# Refining a minibinder against NusB, change by change

The target is NusB from Mycoplasmopsis, a bacterial transcription antitermination factor. The starting design is a 66-residue minibinder in which a loop joins the first two helices. The model cannot place it on NusB with confidence, so it begins without reliable contacts.

Target sequence: MEAIKKHKSMRTQRVEIINEIYRTELLEEHFDYQQIIIDNIELTSLQISRLNEIQQRYEFIKKIYGKLINKDWTWDRISPLIRAILINAANEFWSVEPKIVINEAIEITKMFFGSPELDEIETIDNRLYRFVNALLQNFYKTLLHLEMSTK

Starting design: NERLRVLASLHFFELIFNGVKSKPNPSREAIEILRYMAENLYPKVKEYFPGYLSLFDEFFREYFGR

A model of the two together, with the target as the first chain:
């Protein structure tokens, strides 16, 4: 695998990780980091590290999102792709500056679902990045609160 | 189950591709990511779901003139 190794942008590395989480959410499986790295020989060492972290934090992240979501929404009603974007971003808060985490998640959401600015019309789907932004802000505030409470 | 995992990835590709197709000015980054996904999925799709290869043909025809 060392003979020919292509550079992957950080954006592409994120999208590939999001794809693995999306498969887990869509198929209602357990996130299995070991199986993922066996199946995908072109993952970078950073991606492998992130997948391991995601597996360890998977249920904790989903519990926090479950508490943050309003009564009229439930976690299971959120699109599996949006859930995957959210889970990947939540894990990154432990290692990456929060402004970078949130910006990347927003840009990835706009890339897949659009935005009113790019589409020149407002739709339910192309406003989804606003939901992602708001939820990630609250997720990070919750992490800070929990960290302060346990110290 | 690798077959189901490949099918899920195909649905991920198709969902995003259909979203990109519906836009007048699709993101260049989204198109490049879709290309990367299609290239990675191609061997497994050929093995498990060869009827879906036309989806990749449509994608490359639309954005790369193939």
């Amino acid at each position: 695998m060392e003979a020919i190794k292509k550079h992957k942008s950080m954006r592409t590395q994120r999208v590939e990780i999001i794809n693995e989480i999306y498969r887990t959410e869509l198929l209602e499986e357990h996130f299995d980091y070991q199986q993922i790295i066996i199946d995908n020989i072109e993952l970078t060492s950073l991606q492998i590290s992130r997948l391991n972290e995601i597996q360890q934090r998977y249920e904790f992240i989903k519990k926090i999102y479950g508490k943050l979501i309003n009564k009229d929404w439930t976690w299971d009603r959120i699109s599996p792709l949006i859930r995957a974007i959210l889970i990947n971003a939540a894990n990154e808060f432990w290692s990456v500056e929060p402004k970078i985490v949130i910006n990347e998640a927003i840009e990835i959401t706009k890339m897949f679902f659009g935005s009113p600015e790019l589409d020149e019309i407002e739709t339910i789907d192309n406003r989804l990045y606003r939901f992602v932004n708001a939820l990630l802000q609250n997720f990070y505030k919750t992490l800070l609160h929990l960290e302060m409470s346990t110290k | 189950n690798e077959r189901l995992r490949v099918l899920a990835s195909l649905h991920f590709f198709e969902l995003i591709f259909n979203g990109v197709k519906s836009k007048p000015n699709p993101s260049r980054e989204a198109i490049e990511i879709l290309r990367y996904m299609a290239e990675n999925l191609y061997p497994k799709v050929k093995e498990y779901f060869p009827g879906y290869l036309s989806l990749f043909d449509e994608f490359f025809r639309e954005y790369f003139g193939r």

All structures and binding outcomes here come from computation, and none has been measured. Each round alters the current lead, meaning the best design so far, and is judged against it.

## Round 1: E29R

Binder Glu29, in helix 2, has no established partner when it is replaced by arginine, reversing its charge. The change is computed to be unfavorable. The variant also lacks a reliable placement, so contacts cannot explain the result, and the starting design remains the lead.

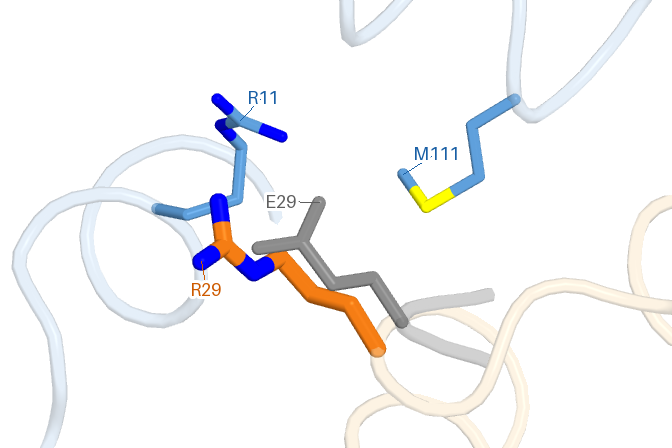
E29R near target Arg11 and Met111, with the old side chain in gray, the new one in orange and target residues in blue. In every panel, a dashed line is a polar contact in that particular model; the discussion ignores those that don't recur across predictions.

## Round 2: I16M

Binder Ile16, in helix 1 and likewise without a defined contact, becomes methionine. Predicted affinity increases greatly, and this variant becomes the current lead.

The binder now adopts a credible position, with Met16 resting against target Met111 and Phe112. Isoleucine branches close to the backbone, whereas methionine is longer and more flexible. That reach probably lets it fit this hydrophobic patch and help anchor the helix.

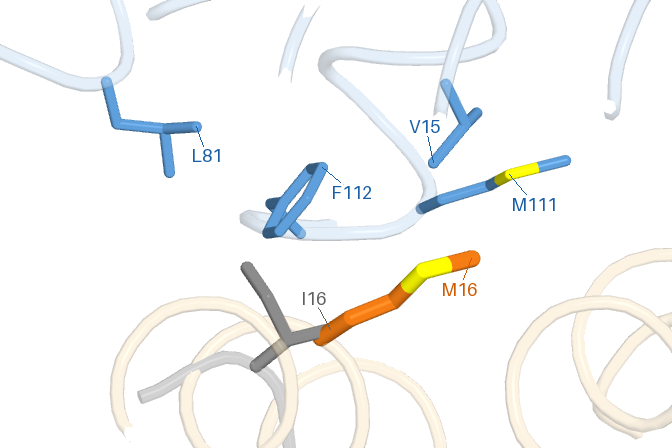
I16M with target Val15, Leu81, Met111 and Phe112.

## Round 3: L15M + E29H + I33F

Binder Leu15, in helix 1, lies against target Tyr22, Leu81 and Phe112. In helix 2, Glu29 forms a salt bridge with target Arg11, while Ile33 touches target Arg11, Thr12, Val15 and Met111.

Together, the changes are predicted to be severely damaging, and the lead is kept. The binding mode becomes uncertain again. Crowding by phenylalanine, loss of the charge pair or altered packing at position 15 could each contribute, and this round cannot separate them.

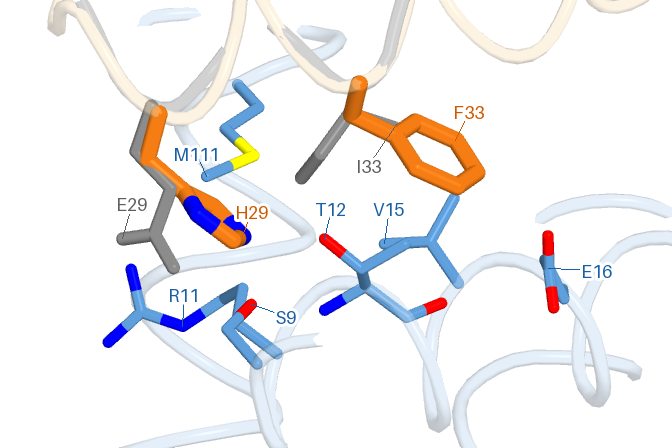
I33F and E29H, overlaid on the earlier design's pose, with target Arg11, Thr12, Val15 and Met111.

## Round 4: L15F + M16I + K44L

Binder Leu15 and Met16 share the hydrophobic surface around target Phe112, while Lys44, in helix 2, only grazes target Asp39. They become phenylalanine, isoleucine and leucine, respectively.

Predicted affinity decreases sharply, and the combination is dropped. No dependable arrangement of the complex remains. Undoing the methionine of round 2 is a plausible cause, although the other two changes may add to the loss.

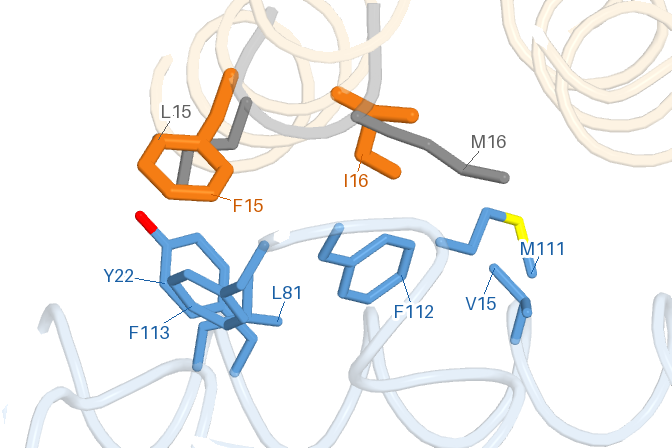
L15F and M16I with target Tyr22, Leu81, Met111 and Phe112.

## Round 5: K23R

Binder Lys23, in the loop, donates a hydrogen bond to the backbone of target Lys110. Substituting arginine, which keeps the positive charge, is predicted to be advantageous, and K23R joins I16M in the current lead.

Arg23 hydrogen-bonds to the backbone of target Phe113 and forms a salt bridge with target Asp119. Its broad tip offers hydrogen-bond donors in several directions, which may suit this stretch better than lysine's single amino group. The gain need not come from the salt bridge itself.

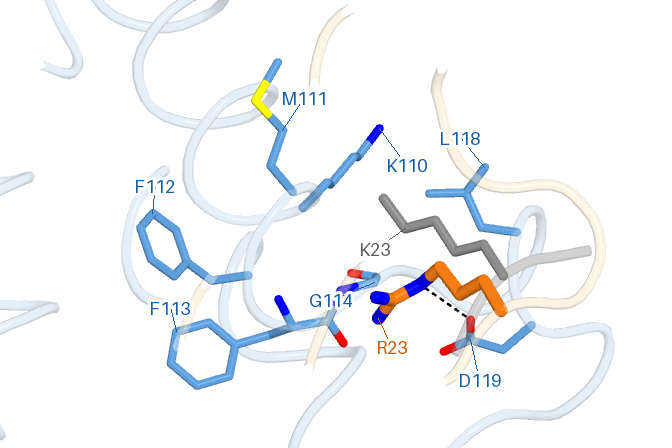
K23R with target Lys110, Phe113, Leu118 and Asp119.

## Round 6: R5Y + F12S + R23Y

Binder Arg5, in helix 1, packs against target Arg23, makes a backbone hydrogen bond with it and pairs with target Glu29. Binder Phe12 nestles among target Val15, Ile18, Asn19, Tyr22, Leu81 and Phe112. The binder's own Arg23 reaches target Phe113 and Asp119.

Replacing all three is computed to be highly unfavorable, so the lead stands. The model can no longer settle on a placement. Serine would leave most of the phenylalanine's pocket empty, a likely problem, but its effect is entangled with the removal of both arginines.

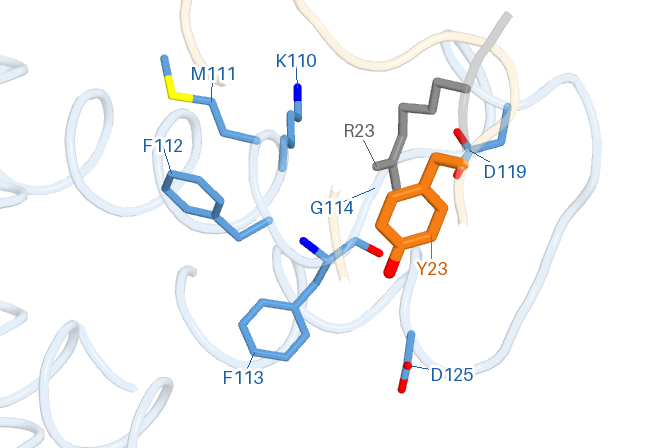
R23Y with target Lys110, Phe113, Gly114 and Asp119.

## Round 7: A30M

Binder Ala30, in helix 2, presents its methyl group to target Met111. With methionine in its place, predicted affinity decreases, and alanine is retained.

Met30 still touches only target Met111. Elsewhere, binder Glu29 loses contact with that residue, and binder Tyr36 gains a hydrogen bond to target Glu42. The added hydrophobic bulk may nudge helix 2 without finding any new surface to cover.

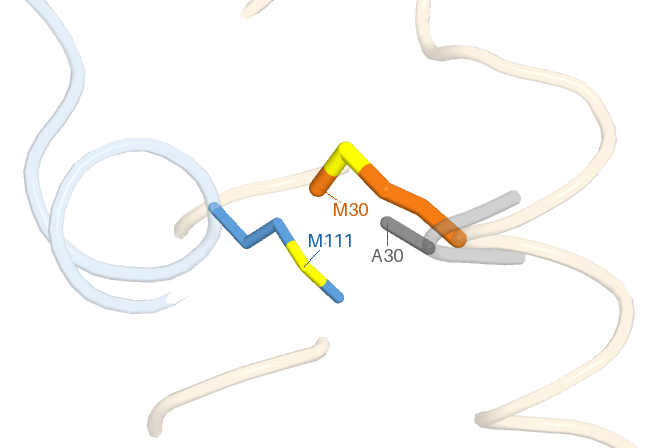
A30M beside target Met111.

## Round 8: I33T

Binder Ile33 sits against target Thr12, Val15 and Met111. Threonine, also branched but smaller and polar, is predicted to be tolerated. It brings no clear gain and is not adopted.

Thr33 keeps the packing with target Thr12 and Val15 and adds a hydrogen bond to Thr12, but no longer reaches Met111. Binder Leu15 and Glu29 also lose some packing. The new polar interaction may roughly offset these losses.

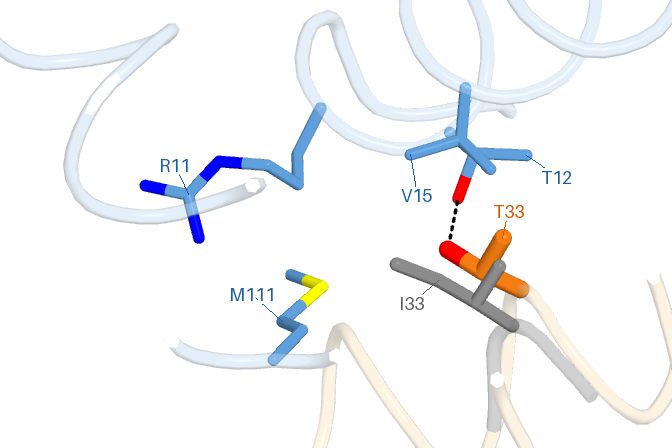
I33T with target Arg11, Thr12, Val15 and Met111.

## Round 9: L4F + L15I + E29M

Binder Leu4, early in helix 1, touches target Leu27, and binder Leu15 meets target Tyr22 and Phe112. Binder Glu29 rests on target Arg11 and Met111 and forms its salt bridge with the arginine.

The set causes a large decrease in predicted affinity and is discarded. Phe4 keeps the Leu27 contact, Met29 keeps the packing without the charge pair, and Ile15 only brushes its neighbors. New contacts, from binder Arg5 to target Asp39 and binder Arg23 to target Gly114, do not compensate. Looser packing at position 15 may matter, though no change is isolated.

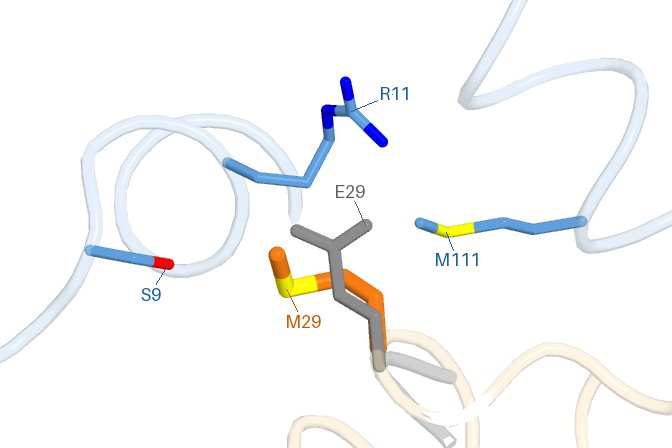
E29M with target Ser9, Arg11 and Met111.

## Round 10: E29F

Binder Glu29, lying along target Arg11 and Met111, is exchanged on its own for phenylalanine. This is predicted to be very damaging, and the lead keeps its glutamate.

Phe29 makes only glancing contact with target Ser9, Arg11 and Met111, and the backbone hydrogen bond between binder Arg5 and target Arg23 disappears. A rigid ring seems to fit poorly here, giving up the packing as well as the salt bridge and perhaps shifting the whole binder.

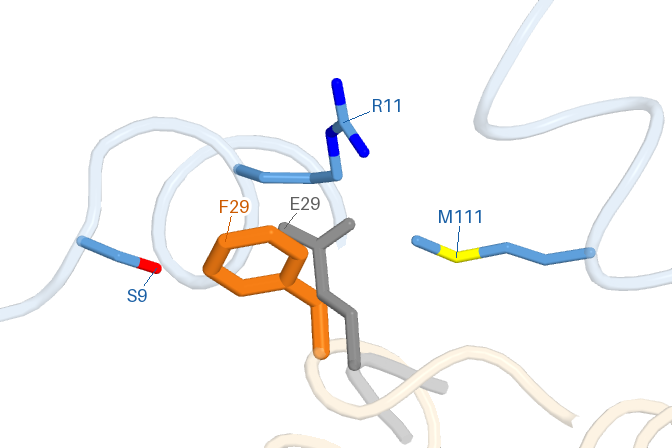
E29F with target Ser9, Arg11 and Met111.

## Round 11: R35E

Binder Arg35, in helix 2, has no persistent contact with NusB. Reversing its charge leaves predicted affinity essentially unchanged, and the lead stays as it is. Glu35 finds no steady partner either, which suggests that this position contributes little to the interface.

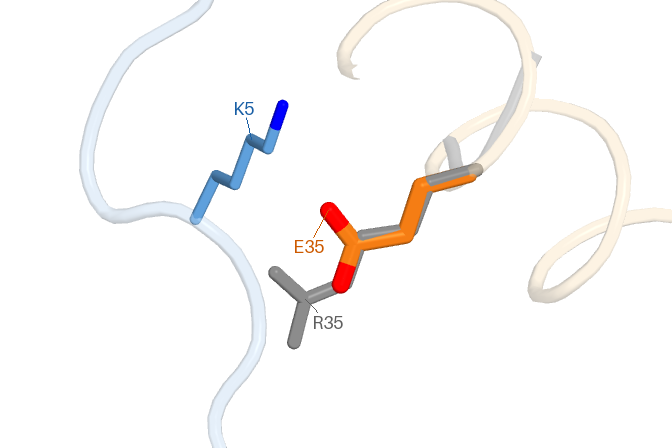
R35E with target Lys5.

## Round 12: S9A

Binder Ser9, in helix 1, hydrogen-bonds to target Asn19 and Arg23. Removing its hydroxyl is computed to be unfavorable, so serine stays.

Ala9 hardly reaches target Asn19, and binder Leu4 loses target Leu27. Binder Arg5 gives up its hydrogen bond to target Arg23, ends up close to that like charge, and switches its salt bridge from target Glu29 to Asp39. The serine's hydrogen bonds probably help hold this end of the helix in register.

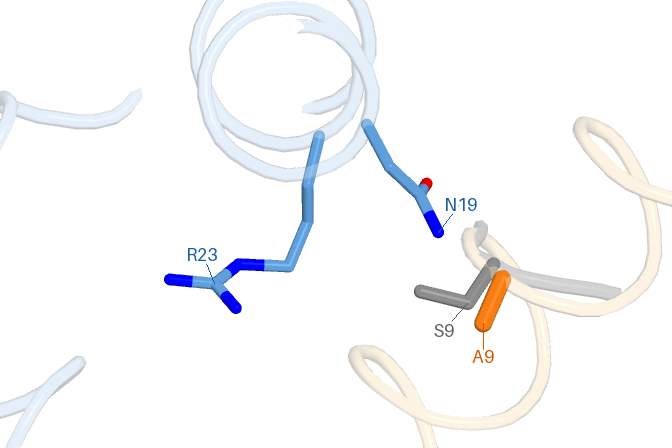
S9A with target Asn19 and Arg23.

## Round 13: R23N

Binder Arg23, which engages the backbone of target Phe113 and the carboxylate of Asp119, becomes a shorter, neutral asparagine. The change is predicted to be tolerated, but without a clear improvement arginine is kept.

Asn23 merely skims target Leu118, and binder Glu29 loses contact with target Met111. The contacts do not explain why this costs so little. Arginine's salt bridge appears dispensable, so its advantage over lysine may have a subtler origin.

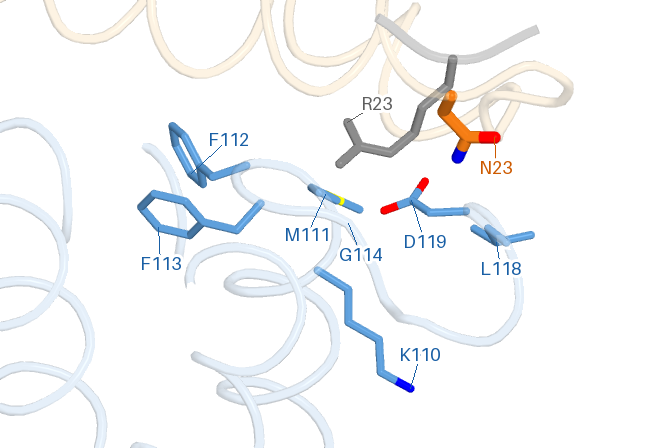
R23N with target Phe113, Leu118 and Asp119.

## Round 14: F12Y

Binder Phe12 fills the pocket formed by target Val15, Ile18, Asn19, Tyr22, Leu81 and Phe112. Adding a hydroxyl to its ring lowers predicted affinity, and the change is not carried forward.

Tyr12 keeps all those neighbors and adds hydrogen bonding to the target backbone at Val15 and Asn19, while binder Arg5 loses its backbone hydrogen bond to target Arg23. Burying a hydroxyl in this largely nonpolar pocket may cost more, in lost hydration or strain, than the new bonding repays.

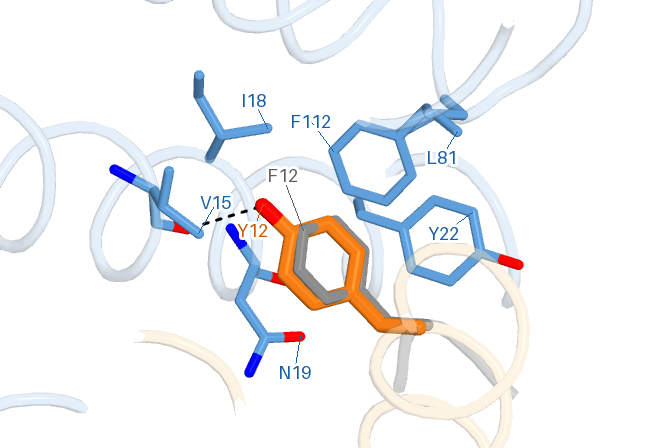
F12Y with target Val15, Ile18, Asn19, Tyr22, Leu81 and Phe112.

## Round 15: L15Q + A30E + Y36H

Binder Leu15 contacts target Tyr22 and Phe112, and binder Ala30 touches target Met111. Binder Tyr36, in helix 2, lies across target Lys8, Thr12 and Glu16. The three polar replacements are together predicted to be advantageous, and all enter the current lead.

Gln15 hydrogen-bonds to target Tyr22 while packing against Leu81 and Phe112. Glu30 maintains the contact with target Met111, although binder Glu29 loses it. His36 trades the tyrosine's packing for a hydrogen bond to target Glu16. Matching polar groups around the hydrophobic center may explain the gain, but no single change can be credited.

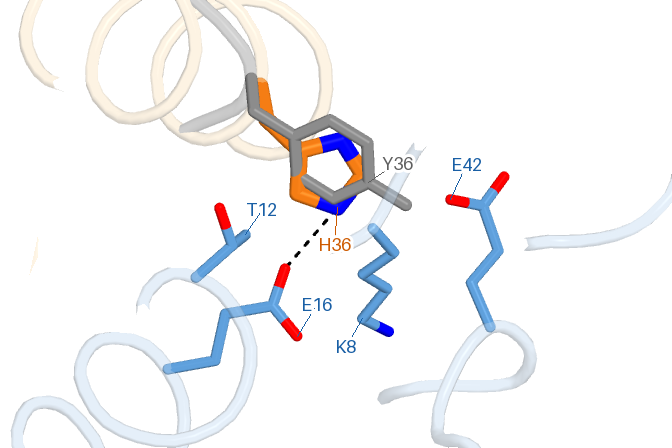
Y36H with target Lys8, Thr12, Glu16 and Glu42.

## Round 16: E29L

In this lead, binder Glu29 hydrogen-bonds to target Ser9 and both packs and pairs with target Arg11. Leucine is computed to be roughly neutral in its place, and glutamate is retained.

Leu29 preserves only the packing against target Arg11. At least in this background, the negative charge appears optional. Since phenylalanine fared so poorly in an earlier lead, fitting alongside the arginine may matter more than pairing with it.

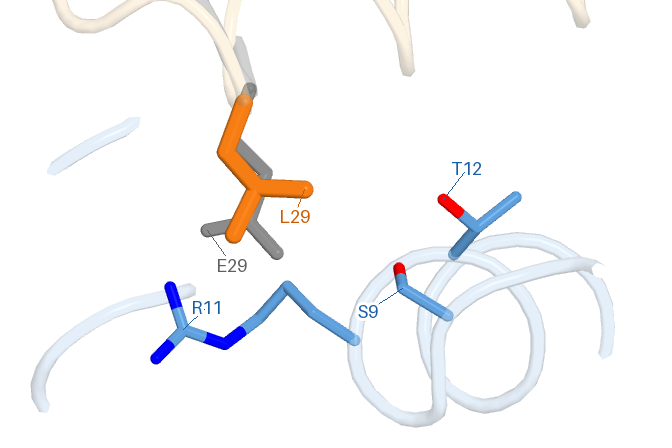
E29L with target Ser9, Arg11 and Thr12.

## The resulting design

The best design is the lead from round 15, carrying L15Q + I16M + K23R + A30E + Y36H. Its predicted affinity is far higher than at the start, and its interface is modelled with confidence.

Final design: NERLRVLASLHFFEQMFNGVKSRPNPSREEIEILRHMAENLYPKVKEYFPGYLSLFDEFFREYFGR

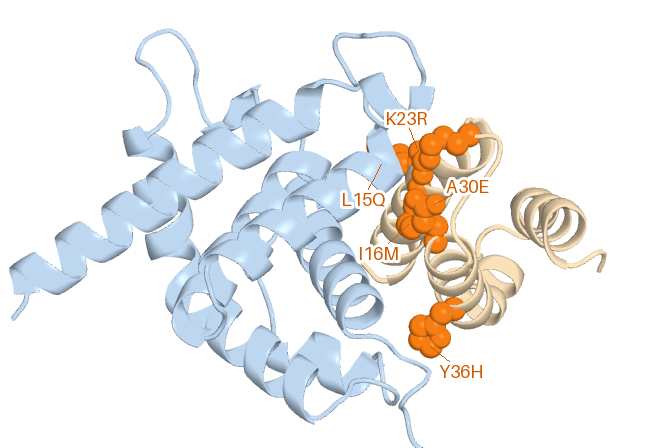
The whole final complex, with the target in pale blue, the binder in pale orange and side chains that differ from the start as orange spheres.

## What NusB asks of a binder

The predictions favor a hydrophobic center on helix 1: phenylalanine at binder position 12, in the pocket lined by target Val15, Ile18, Tyr22, Leu81 and Phe112, and methionine at 16 against target Met111 and Phe112. Beside it, they favor serine at 9 to hydrogen-bond with target Asn19 and Arg23. Glutamine at 15, glutamate at 30 and histidine at 36 are supported as a set.

Other binder positions allow more choice. At 23, arginine is preferred to lysine and ends up bonding to the backbone of target Lys110 and Met111, though asparagine does about as well. Position 29 accepts glutamate or leucine along target Arg11, position 33 accepts isoleucine or threonine, and position 35 takes either charge.

The predictions argue against tyrosine at binder position 12, isoleucine at 16, alanine at 9, methionine at 30 and phenylalanine at 29. Arginine at 29 is also disfavored, though it is tested only in the unplaced starting design.